Shaping a nanobody against a transposase zinc-finger domain

The surface this nanobody covers is a patchwork of helix, strand and loop, with hydrophobic side chains lying among charged ones. It belongs to the transposase IS204/IS1001/IS1096/IS1165 zinc-finger domain-containing protein.

Target sequence: MPAISYRGRAHPYLENKIPTLDDADGLGQFVRAGCGRCKTIRFHRPAEIRELIGQNIHILHLQGRFRCDQCGAKEYMTVEFKTLLAREIPGLVVRELVEVQWVKKPLWRDRRL

Starting nanobody: QVQLVESGGGLVQAGGSLRLSCAASESLDSNFAVGWFRQAPGPEREFVATISWGGGSTYYRNSVKGRFTISRDNAKNTVYLQMNNMKPEDTAVYYCAARGPISLNSGRSDAYWGQGTQVTVSS

Backbone model:
């Protein structure tokens, strides 16, 4: 069966085997998110993304959950589950989730007396 | 700033149906994901269903697949959760939530939550 194409790339996943964050975590993979225009690359642990968004999302939908806040262009976003070689791990910078904060925000209305 | 208002909760008999609504105070960016979480007495909120604001892609907790349907009405800025064949285990406070994308540079991912609506499934 032909591979499912994902955002113009050859996609290795069959329709019934689309990997999720939990699958990537179980395989020791990282989430690699980047902007091809700004050359920004971030590595995340799948379990921490899972914790943040509160759902076990498939890779095909995960790309839409990231945005480049430097250029804002959506078409250069790439997100993949990446298996790194043992030699690639030392020195790797991983963006860790430290905490999720609750922030109260006031809502005001002007009223003329 | 986006406010989310839930409605449609209440008491229903096992096997019955209930439809929840979540109205957003303004149109959301297509990159938002909007959905439902629930909390029964005890531990943390659990994911129920989500729909992408712009694309309509849906995602369900396994235990509700085939019974619950999430949908979106673009003209009304509203997300619905149709809950059929309800079971006592579905009893919970249901929260609507909208979460923006994770920013590559800042790391921000803002979320908005509704106040919750009680759903109780009897017998």
């Amino acid at each position: 069966m032909p591979a499912i194409s994902y955002r113009g790339r050859a996609h290795p996943y069959l329709e019934n085997k689309i990997p999720t964050l939990d699958d990537a975590d179980g395989l020791g993979q990282f989430v690699r998110a980047g902007c091809g225009r700004c050359k920004t690359i971030r590595f995340h642990r799948p379990a921490e993304i899972r914790e943040l968004i509160g759902q076990n999302i498939h890779i095909l939908h995960l790309q839409g959950r990231f945005r480049c806040d430097q250029c804002g262009a959506k078409e250069y976003m790439t997100v993949e589950f990446k298996t790194l070689l043992a030699r690639e791990i030392p020195g790797l910078v991983v963006r860790e989730l430290v905490e999720v904060q609750w922030v109260k925000k006031p809502l005001w209305r002007d009223r003329r007396l | 700033q986006v406010q989310l208002v839930e409605s449609g909760g209440g008491l229903v008999q096992a096997g019955g149906s209930l439809r929840l609504s979540c109205a957003a105070s303004e149109s959301l960016d297509s990159n938002f994901a909007v959905g439902w979480f629930r909390q029964a007495p005890g531990p943390e909120r659990e994911f129920v269903a989500t729909i992408s604001w712009g694309g309509g892609s849906t995602y369900y907790r396994n235990s509700v697949k085939g019974r619950f349907t999430i949908s979106r009405d673009n003209a009304k800025n509203t997300v619905y959760l149709q809950m059929n064949n309800m079971k006592p285990e579905d009893t919970a406070v249901y929260y609507c939530a909208a979460r923006g994308p994770i920013s590559l540079n800042s790391g921000r991912s803002d979320a908005y939550w509704g106040q919750g609506t009680q759903v109780t499934v009897s017998s």

Numbering runs sequentially along each chain and follows no antibody scheme. However believable they seem, all structures and binding outcomes here are computed, not measured. Each candidate is made from the running best and compared with it.

1. What does S103Y, a serine-to-tyrosine substitution in CDR3, do? Result: The candidate ranks far lower. Binder Ser103 rests against target Asp69, whereas the tyrosine variant cannot be placed reliably. The ring may be hard to accommodate in this particular design, but there are no new contacts to confirm it.

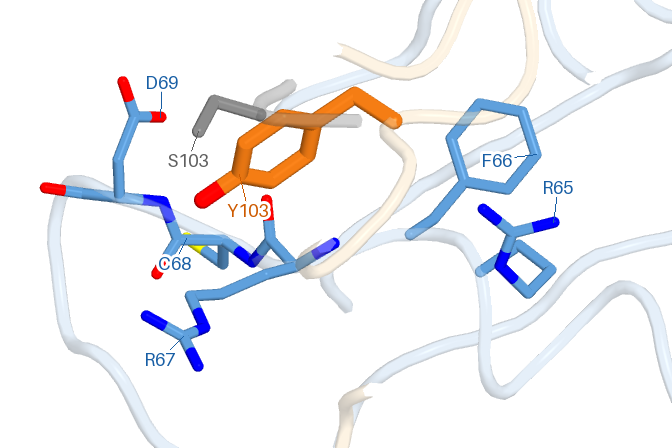
S103Y overlaid on the earlier pose, with the old side chain gray, the new one orange, and target Arg65 through Asp69 blue. Throughout, dashed lines are the polar contacts of just the one model drawn; the text goes by what most predictions agree on, which may be fewer bonds.

2. How does P101W, also in CDR3, fare? Result: It is predicted to be severely damaging. Binder Pro101 lies against target Arg65, Phe66 and Arg67, and with tryptophan no convincing complex forms. Proline's compact, rigid ring probably helps shape the loop.

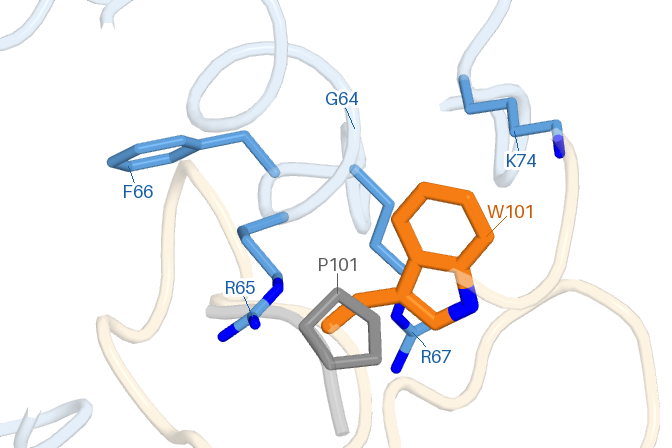
P101W beside target Arg65, Phe66 and Arg67.

3. What happens when G107V gives a CDR3 glycine a side chain? Result: The candidate underperforms badly in silico. Binder Gly107 only grazes target Arg95, yet valine leaves the binding mode uncertain. The loop may need glycine's small size or backbone freedom.

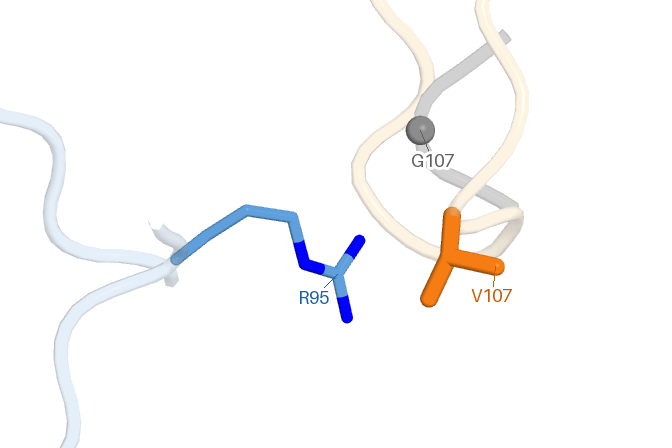
G107V near target Arg95.

4. What follows when N31D puts a negative charge in CDR1? Result: The modelled interface improves, and N31D is carried forward. Binder Asn31 merely brushes target Gly64, Arg67 and Lys74. Aspartate settles against Arg67 and forms salt bridges with it and Lys74, so a matching charge at nearly unchanged size likely explains the gain.

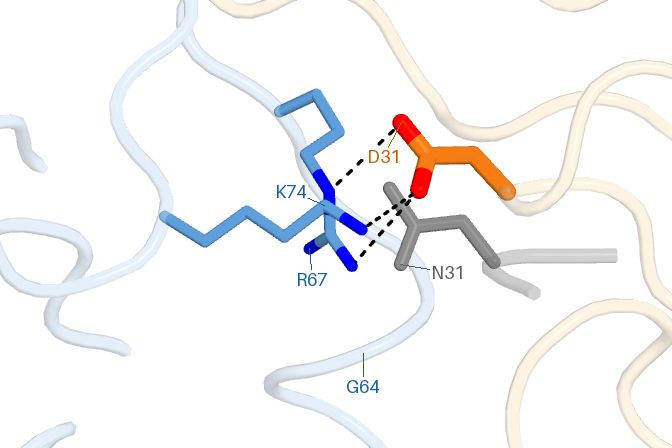
N31D with target Gly64, Arg67 and Lys74.

5. And an aspartate in CDR3, through L104D? Result: It is far inferior by the score. Binder Leu104 nestles among target Ala33, Gly34, Cys35, Thr40 and Cys68, while its backbone hydrogen-bonds to Arg42, Arg67 and Arg95. The variant has no dependable placement, plausibly because burying a charge in this snug site is costly.

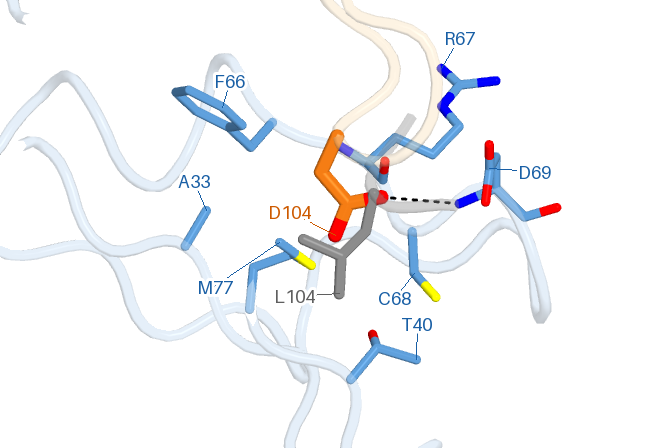
L104D among target Ala33, Thr40, Cys68 and Met77.

6. What comes of the CDR3 pair S103D+Y112F? Result: The modelled interface deteriorates sharply. Beforehand, binder Ser103 touches target Asp69 and binder Tyr112 skims target Lys105; afterwards, the complex is unresolved. Repulsion between the new aspartate and Asp69 is possible, but neither substitution is tested alone.

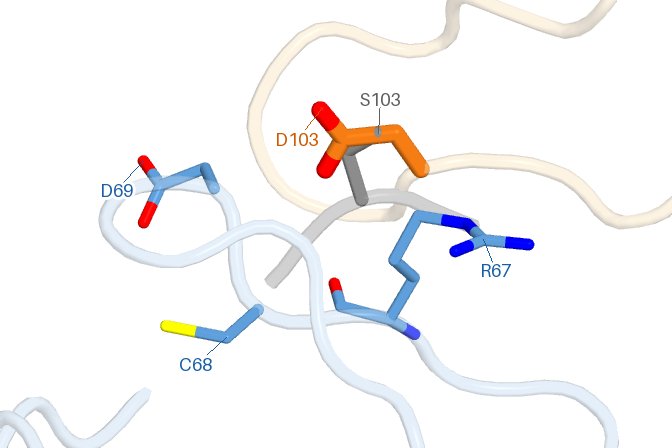
S103D beside target Arg67, Cys68 and Asp69.

7. Where does A33D, in CDR1, leave the design? Result: It ranks higher and becomes the running best. Binder Ala33 simply leans on target Arg65. Aspartate keeps that contact, adds a salt bridge to it and hydrogen-bonds to target His61. The backbones of binder Asp31 and Arg99 now also bond to Arg65, suggesting that the acid helps hold this arginine in place.

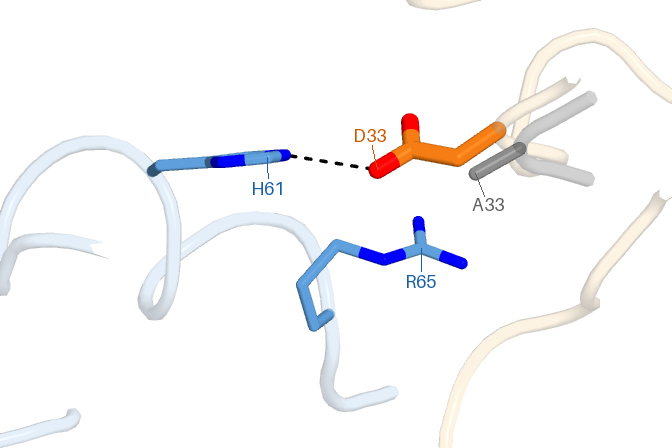
A33D with target His61 and Arg65.

8. What if R99I removes a positive charge from CDR3? Result: It is predicted to be tolerated, ranking about level, and is not kept. Binder Arg99 touches target Leu52 and Ile53 and hydrogen-bonds to the Leu52 backbone. Isoleucine retains only the bond from its own backbone to target Arg65, so the side-chain contacts seem to bring little net benefit.

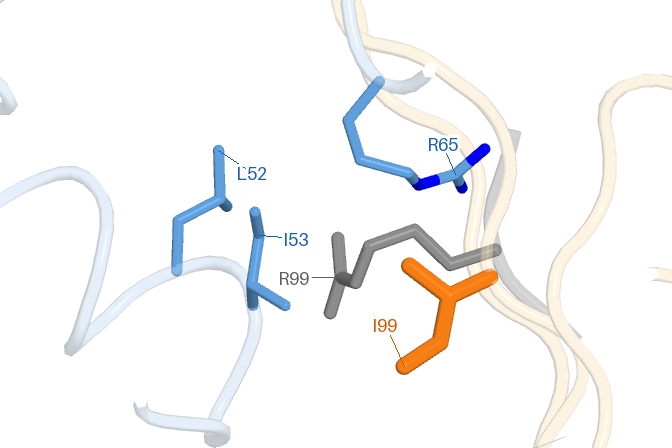
R99I near target Leu52, Ile53 and Arg65.

9. How does CDR3 respond to I102F+S106A? Result: The candidate ranks far lower. Binder Ile102 fits against the hydrophobic target residues Ile49, Leu52 and Phe66, and binder Ser106 hydrogen-bonds to target Asp69. The variant gives no trustworthy arrangement; crowding by the ring, loss of the hydroxyl, or both could be responsible.

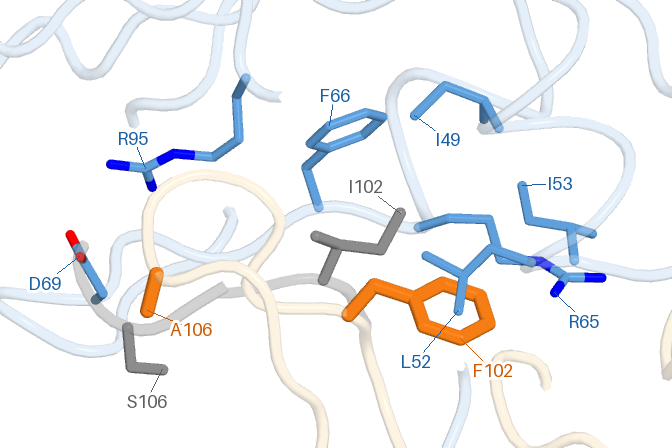
I102F+S106A with target Ile49, Leu52, Phe66 and Asp69.

10. What does F32N, trading a CDR1 ring for an amide, bring? Result: It underperforms in silico. Either residue scarcely reaches target Arg65, so direct contacts do not explain the drop. Binder Arg99 loses its packing against target Leu52, hinting that the ring supports neighbouring loops.

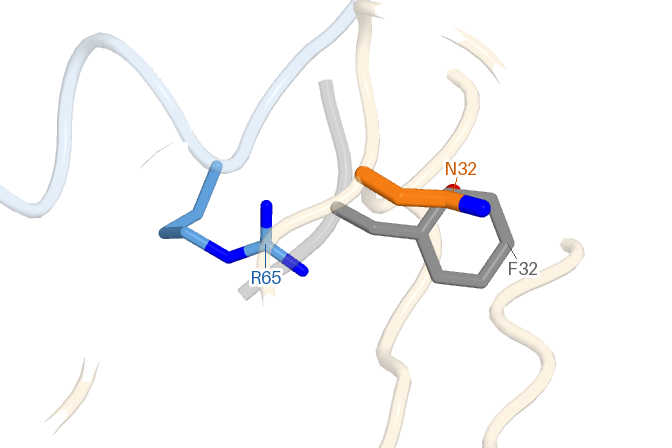
F32N near target Arg65.

11. Does I102L, which swaps one isomer for another in CDR3, matter? Result: It is predicted to be highly damaging. Besides filling the hydrophobic patch, binder Ile102 pairs its backbone with those of target Arg65 and Arg67. Leucine is similarly greasy but yields no reliable complex, which suggests that the branching pattern counts.

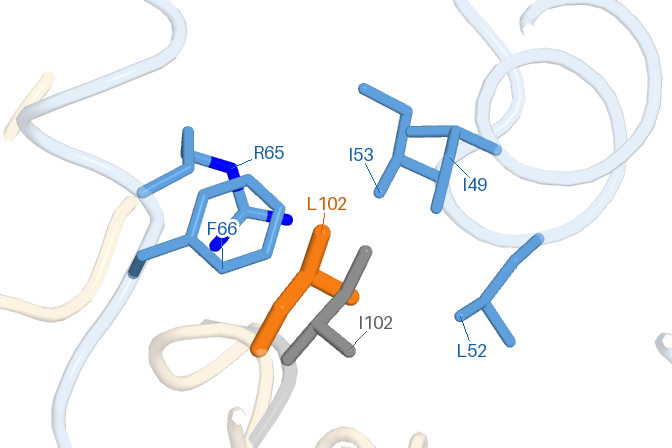
I102L with target Ile49, Leu52 and Phe66.

12. What about a charge at that position, with I102E? Result: The candidate is far inferior by the score. Isoleucine's fit against target Ile49, Leu52 and Phe66 gives way to an uncertain pose. Although target Arg65 is close, a carboxylate presumably suits this nonpolar patch poorly.

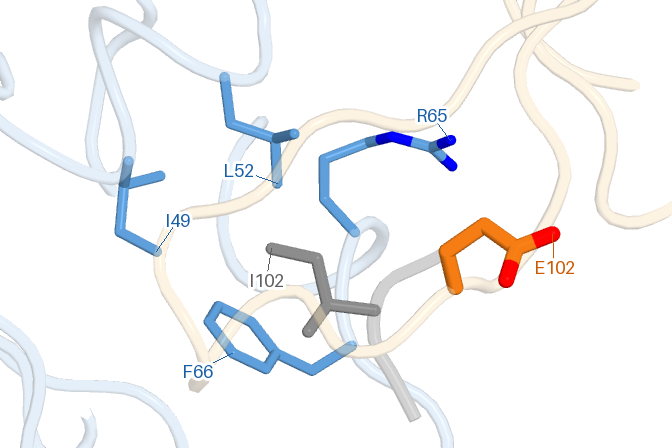
I102E overlaid on the earlier pose, with target Ile49, Leu52, Arg65 and Phe66.

13. What is the effect of N105H in CDR3? Result: The ranking is essentially unchanged, and asparagine stays. Histidine gives up binder Asn105's side-chain hydrogen bond to target Asp69 and bonds to target Thr40 and Gln70. Its backbone still holds target Asp69 and Arg95, so the exchange looks like an even trade.

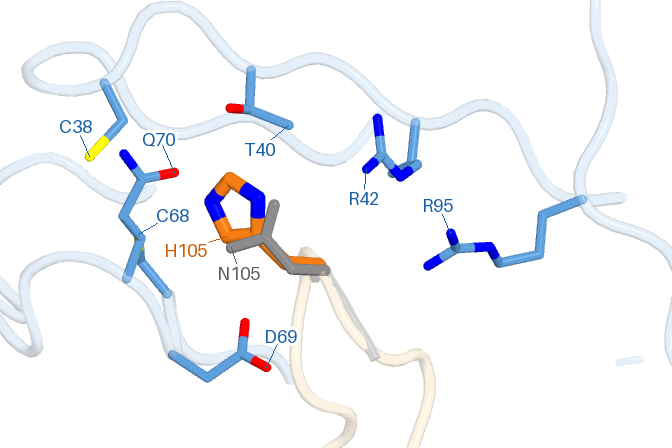
N105H among target Thr40, Asp69, Gln70 and Arg95.

14. How does Y59S, shortening a CDR2 side chain, turn out? Result: The modelled interface deteriorates. Binder Tyr59 lies against target His58 and His61. Serine instead hydrogen-bonds to target Gln55, as does binder Thr50, while binder Arg99 and Ile102 lose some packing. The new polar bonds apparently cannot replace the ring's broad contact.

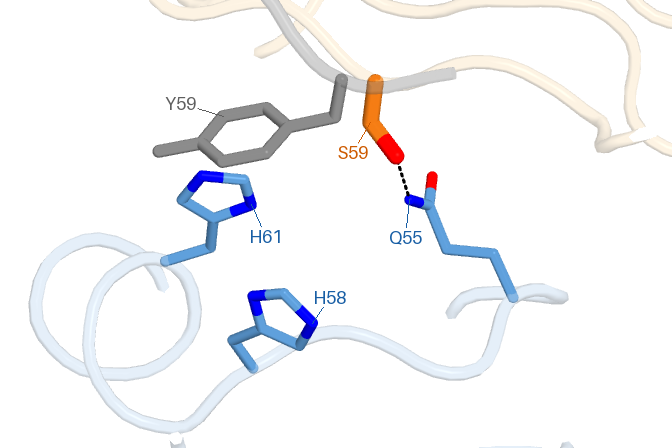
Y59S with target Gln55, His58 and His61.

15. What does G55D+S103Y, spanning CDR2 and CDR3, produce? Result: It outperforms the running best in silico, and both substitutions are kept. Binder position 55 makes no lasting target contact before or after. Binder Tyr103 keeps serine's contact with target Asp69 and also reaches target Arg67. Elsewhere, binder Arg99 shifts its hydrogen bonding from target Leu52 to Ile53 and Gln55, and binder Asp33 loses its bond to target His61. S103Y alone ranks far lower in the starting design, so its effect appears to depend on N31D, A33D or G55D, and neither new substitution can take sole credit.

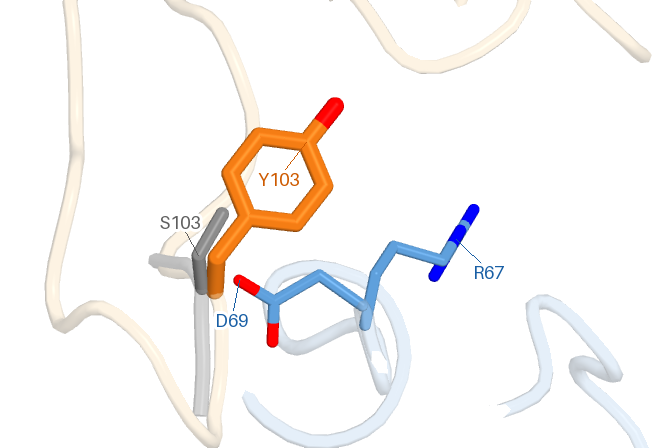
S103Y with target Arg67 and Asp69.

16. Where does D33N+N105F, in CDR1 and CDR3, land? Result: It ranks lower. Binder Asn33 still touches target Arg65 but lacks the salt bridge. Binder Phe105 meets target Gln70 and keeps its backbone bonds, but loses asparagine's side-chain bonds to target Thr40 and Asp69. Either loss could account for the decline.

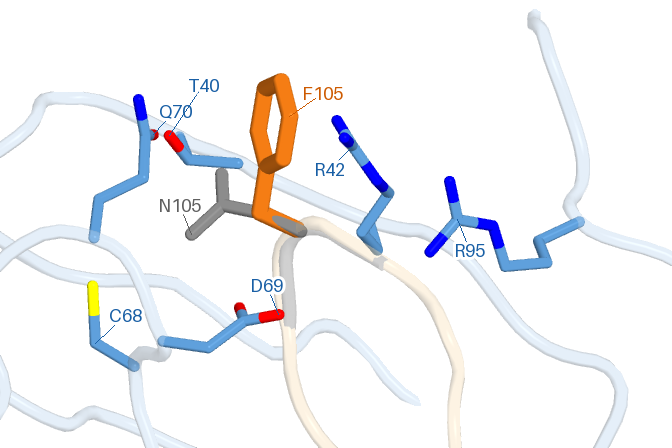
N105F near target Thr40, Asp69 and Gln70.

17. And D33G+G100A, in the same two loops? Result: The pair is predicted to be very damaging. Binder Asp33's salt bridge and binder Gly100's backbone bond, both to target Arg65, disappear, and neither replacement holds a steady contact. Binder Asp31 loses its backbone bond to Arg65 too. A loosened grip on that arginine is the likely cause, though each substitution's share is unknown.

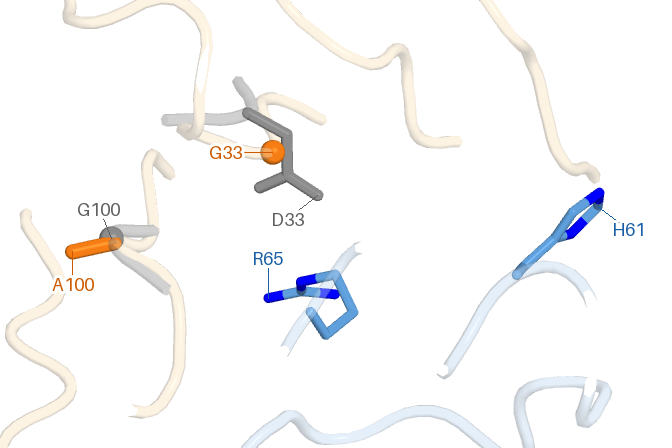
D33G+G100A with target His61 and Arg65.

18. What changes with S106H in CDR3? Result: The candidate is inferior by the score. Binder Ser106 bonds to target Asp69 through both backbone and hydroxyl. Histidine keeps the backbone bond but otherwise only presses against the acid, suggesting that the small hydroxyl is the better partner.

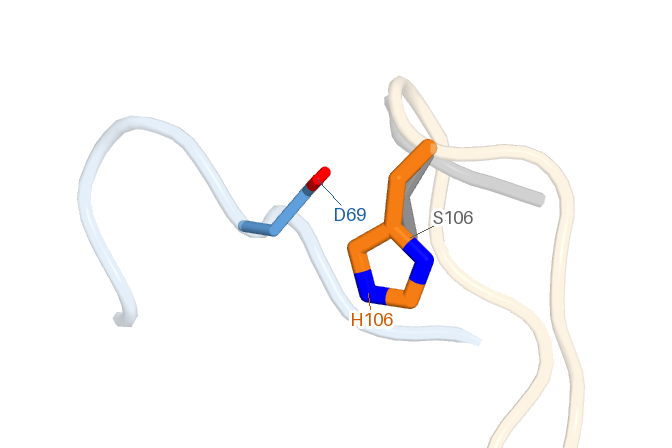
S106H beside target Asp69.

19. How does I102D, a shorter acid than glutamate, behave in CDR3? Result: It underperforms heavily in silico. Isoleucine sits against target Ile49, Leu52 and Phe66, whereas the aspartate variant finds no credible position. Taken with the other substitutions here, this points to a need for both hydrophobicity and a particular shape.

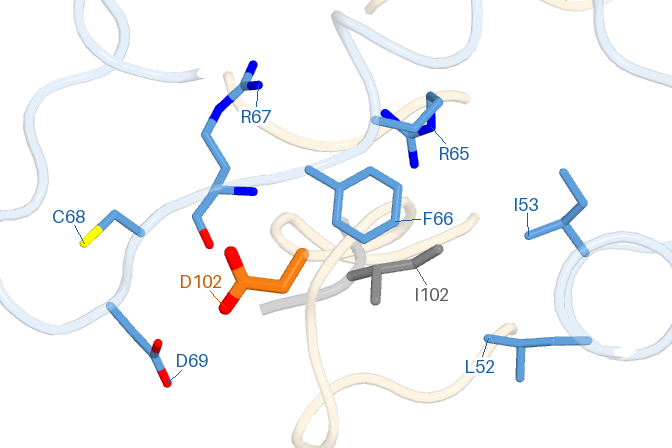
I102D overlaid on the earlier pose, with target Leu52, Arg65, Phe66 and Arg67.

The best design overall is candidate 15, which carries N31D+A33D+G55D+S103Y and ranks far higher than the start, with a confidently predicted interface.

Final nanobody: QVQLVESGGGLVQAGGSLRLSCAASESLDSDFDVGWFRQAPGPEREFVATISWGDGSTYYRNSVKGRFTISRDNAKNTVYLQMNNMKPEDTAVYYCAARGPIYLNSGRSDAYWGQGTQVTVSS

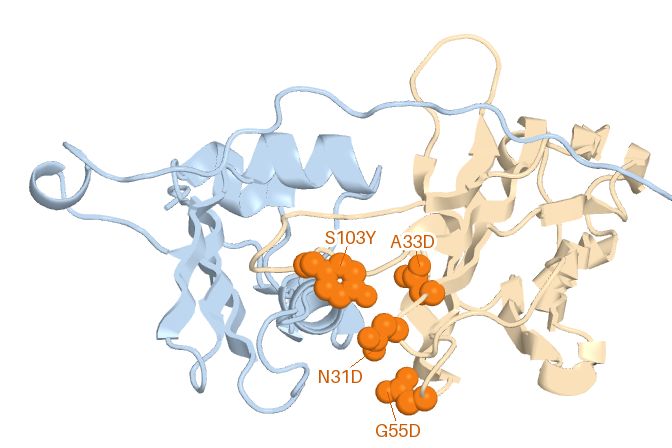
The whole final complex, with the target pale blue, the binder pale orange and the side chains that differ from the start as orange spheres.

What, then, does this target want from a binder? The predictions favor a CDR3 that pairs its backbone with target Arg65 and Arg67, sets binder Ile102 against target Ile49, Leu52 and Phe66, and tucks binder Leu104 against the target's strands. Around this core they favor acids at binder positions 31 and 33, facing target Arg67, Lys74 and Arg65. They also prefer an aromatic ring at binder position 59 against the target's histidines, and a small hydrogen-bond donor at binder position 106 for target Asp69. Binder Tyr103 is favored only in the company of the added aspartates, while positions 99 and 105 allow some variation.

The predictions argue against acids at binder positions 102 and 104, even a subtle reshaping of Ile102, added bulk at Pro101 or Gly107, and removing the ring of Phe32 or Tyr59.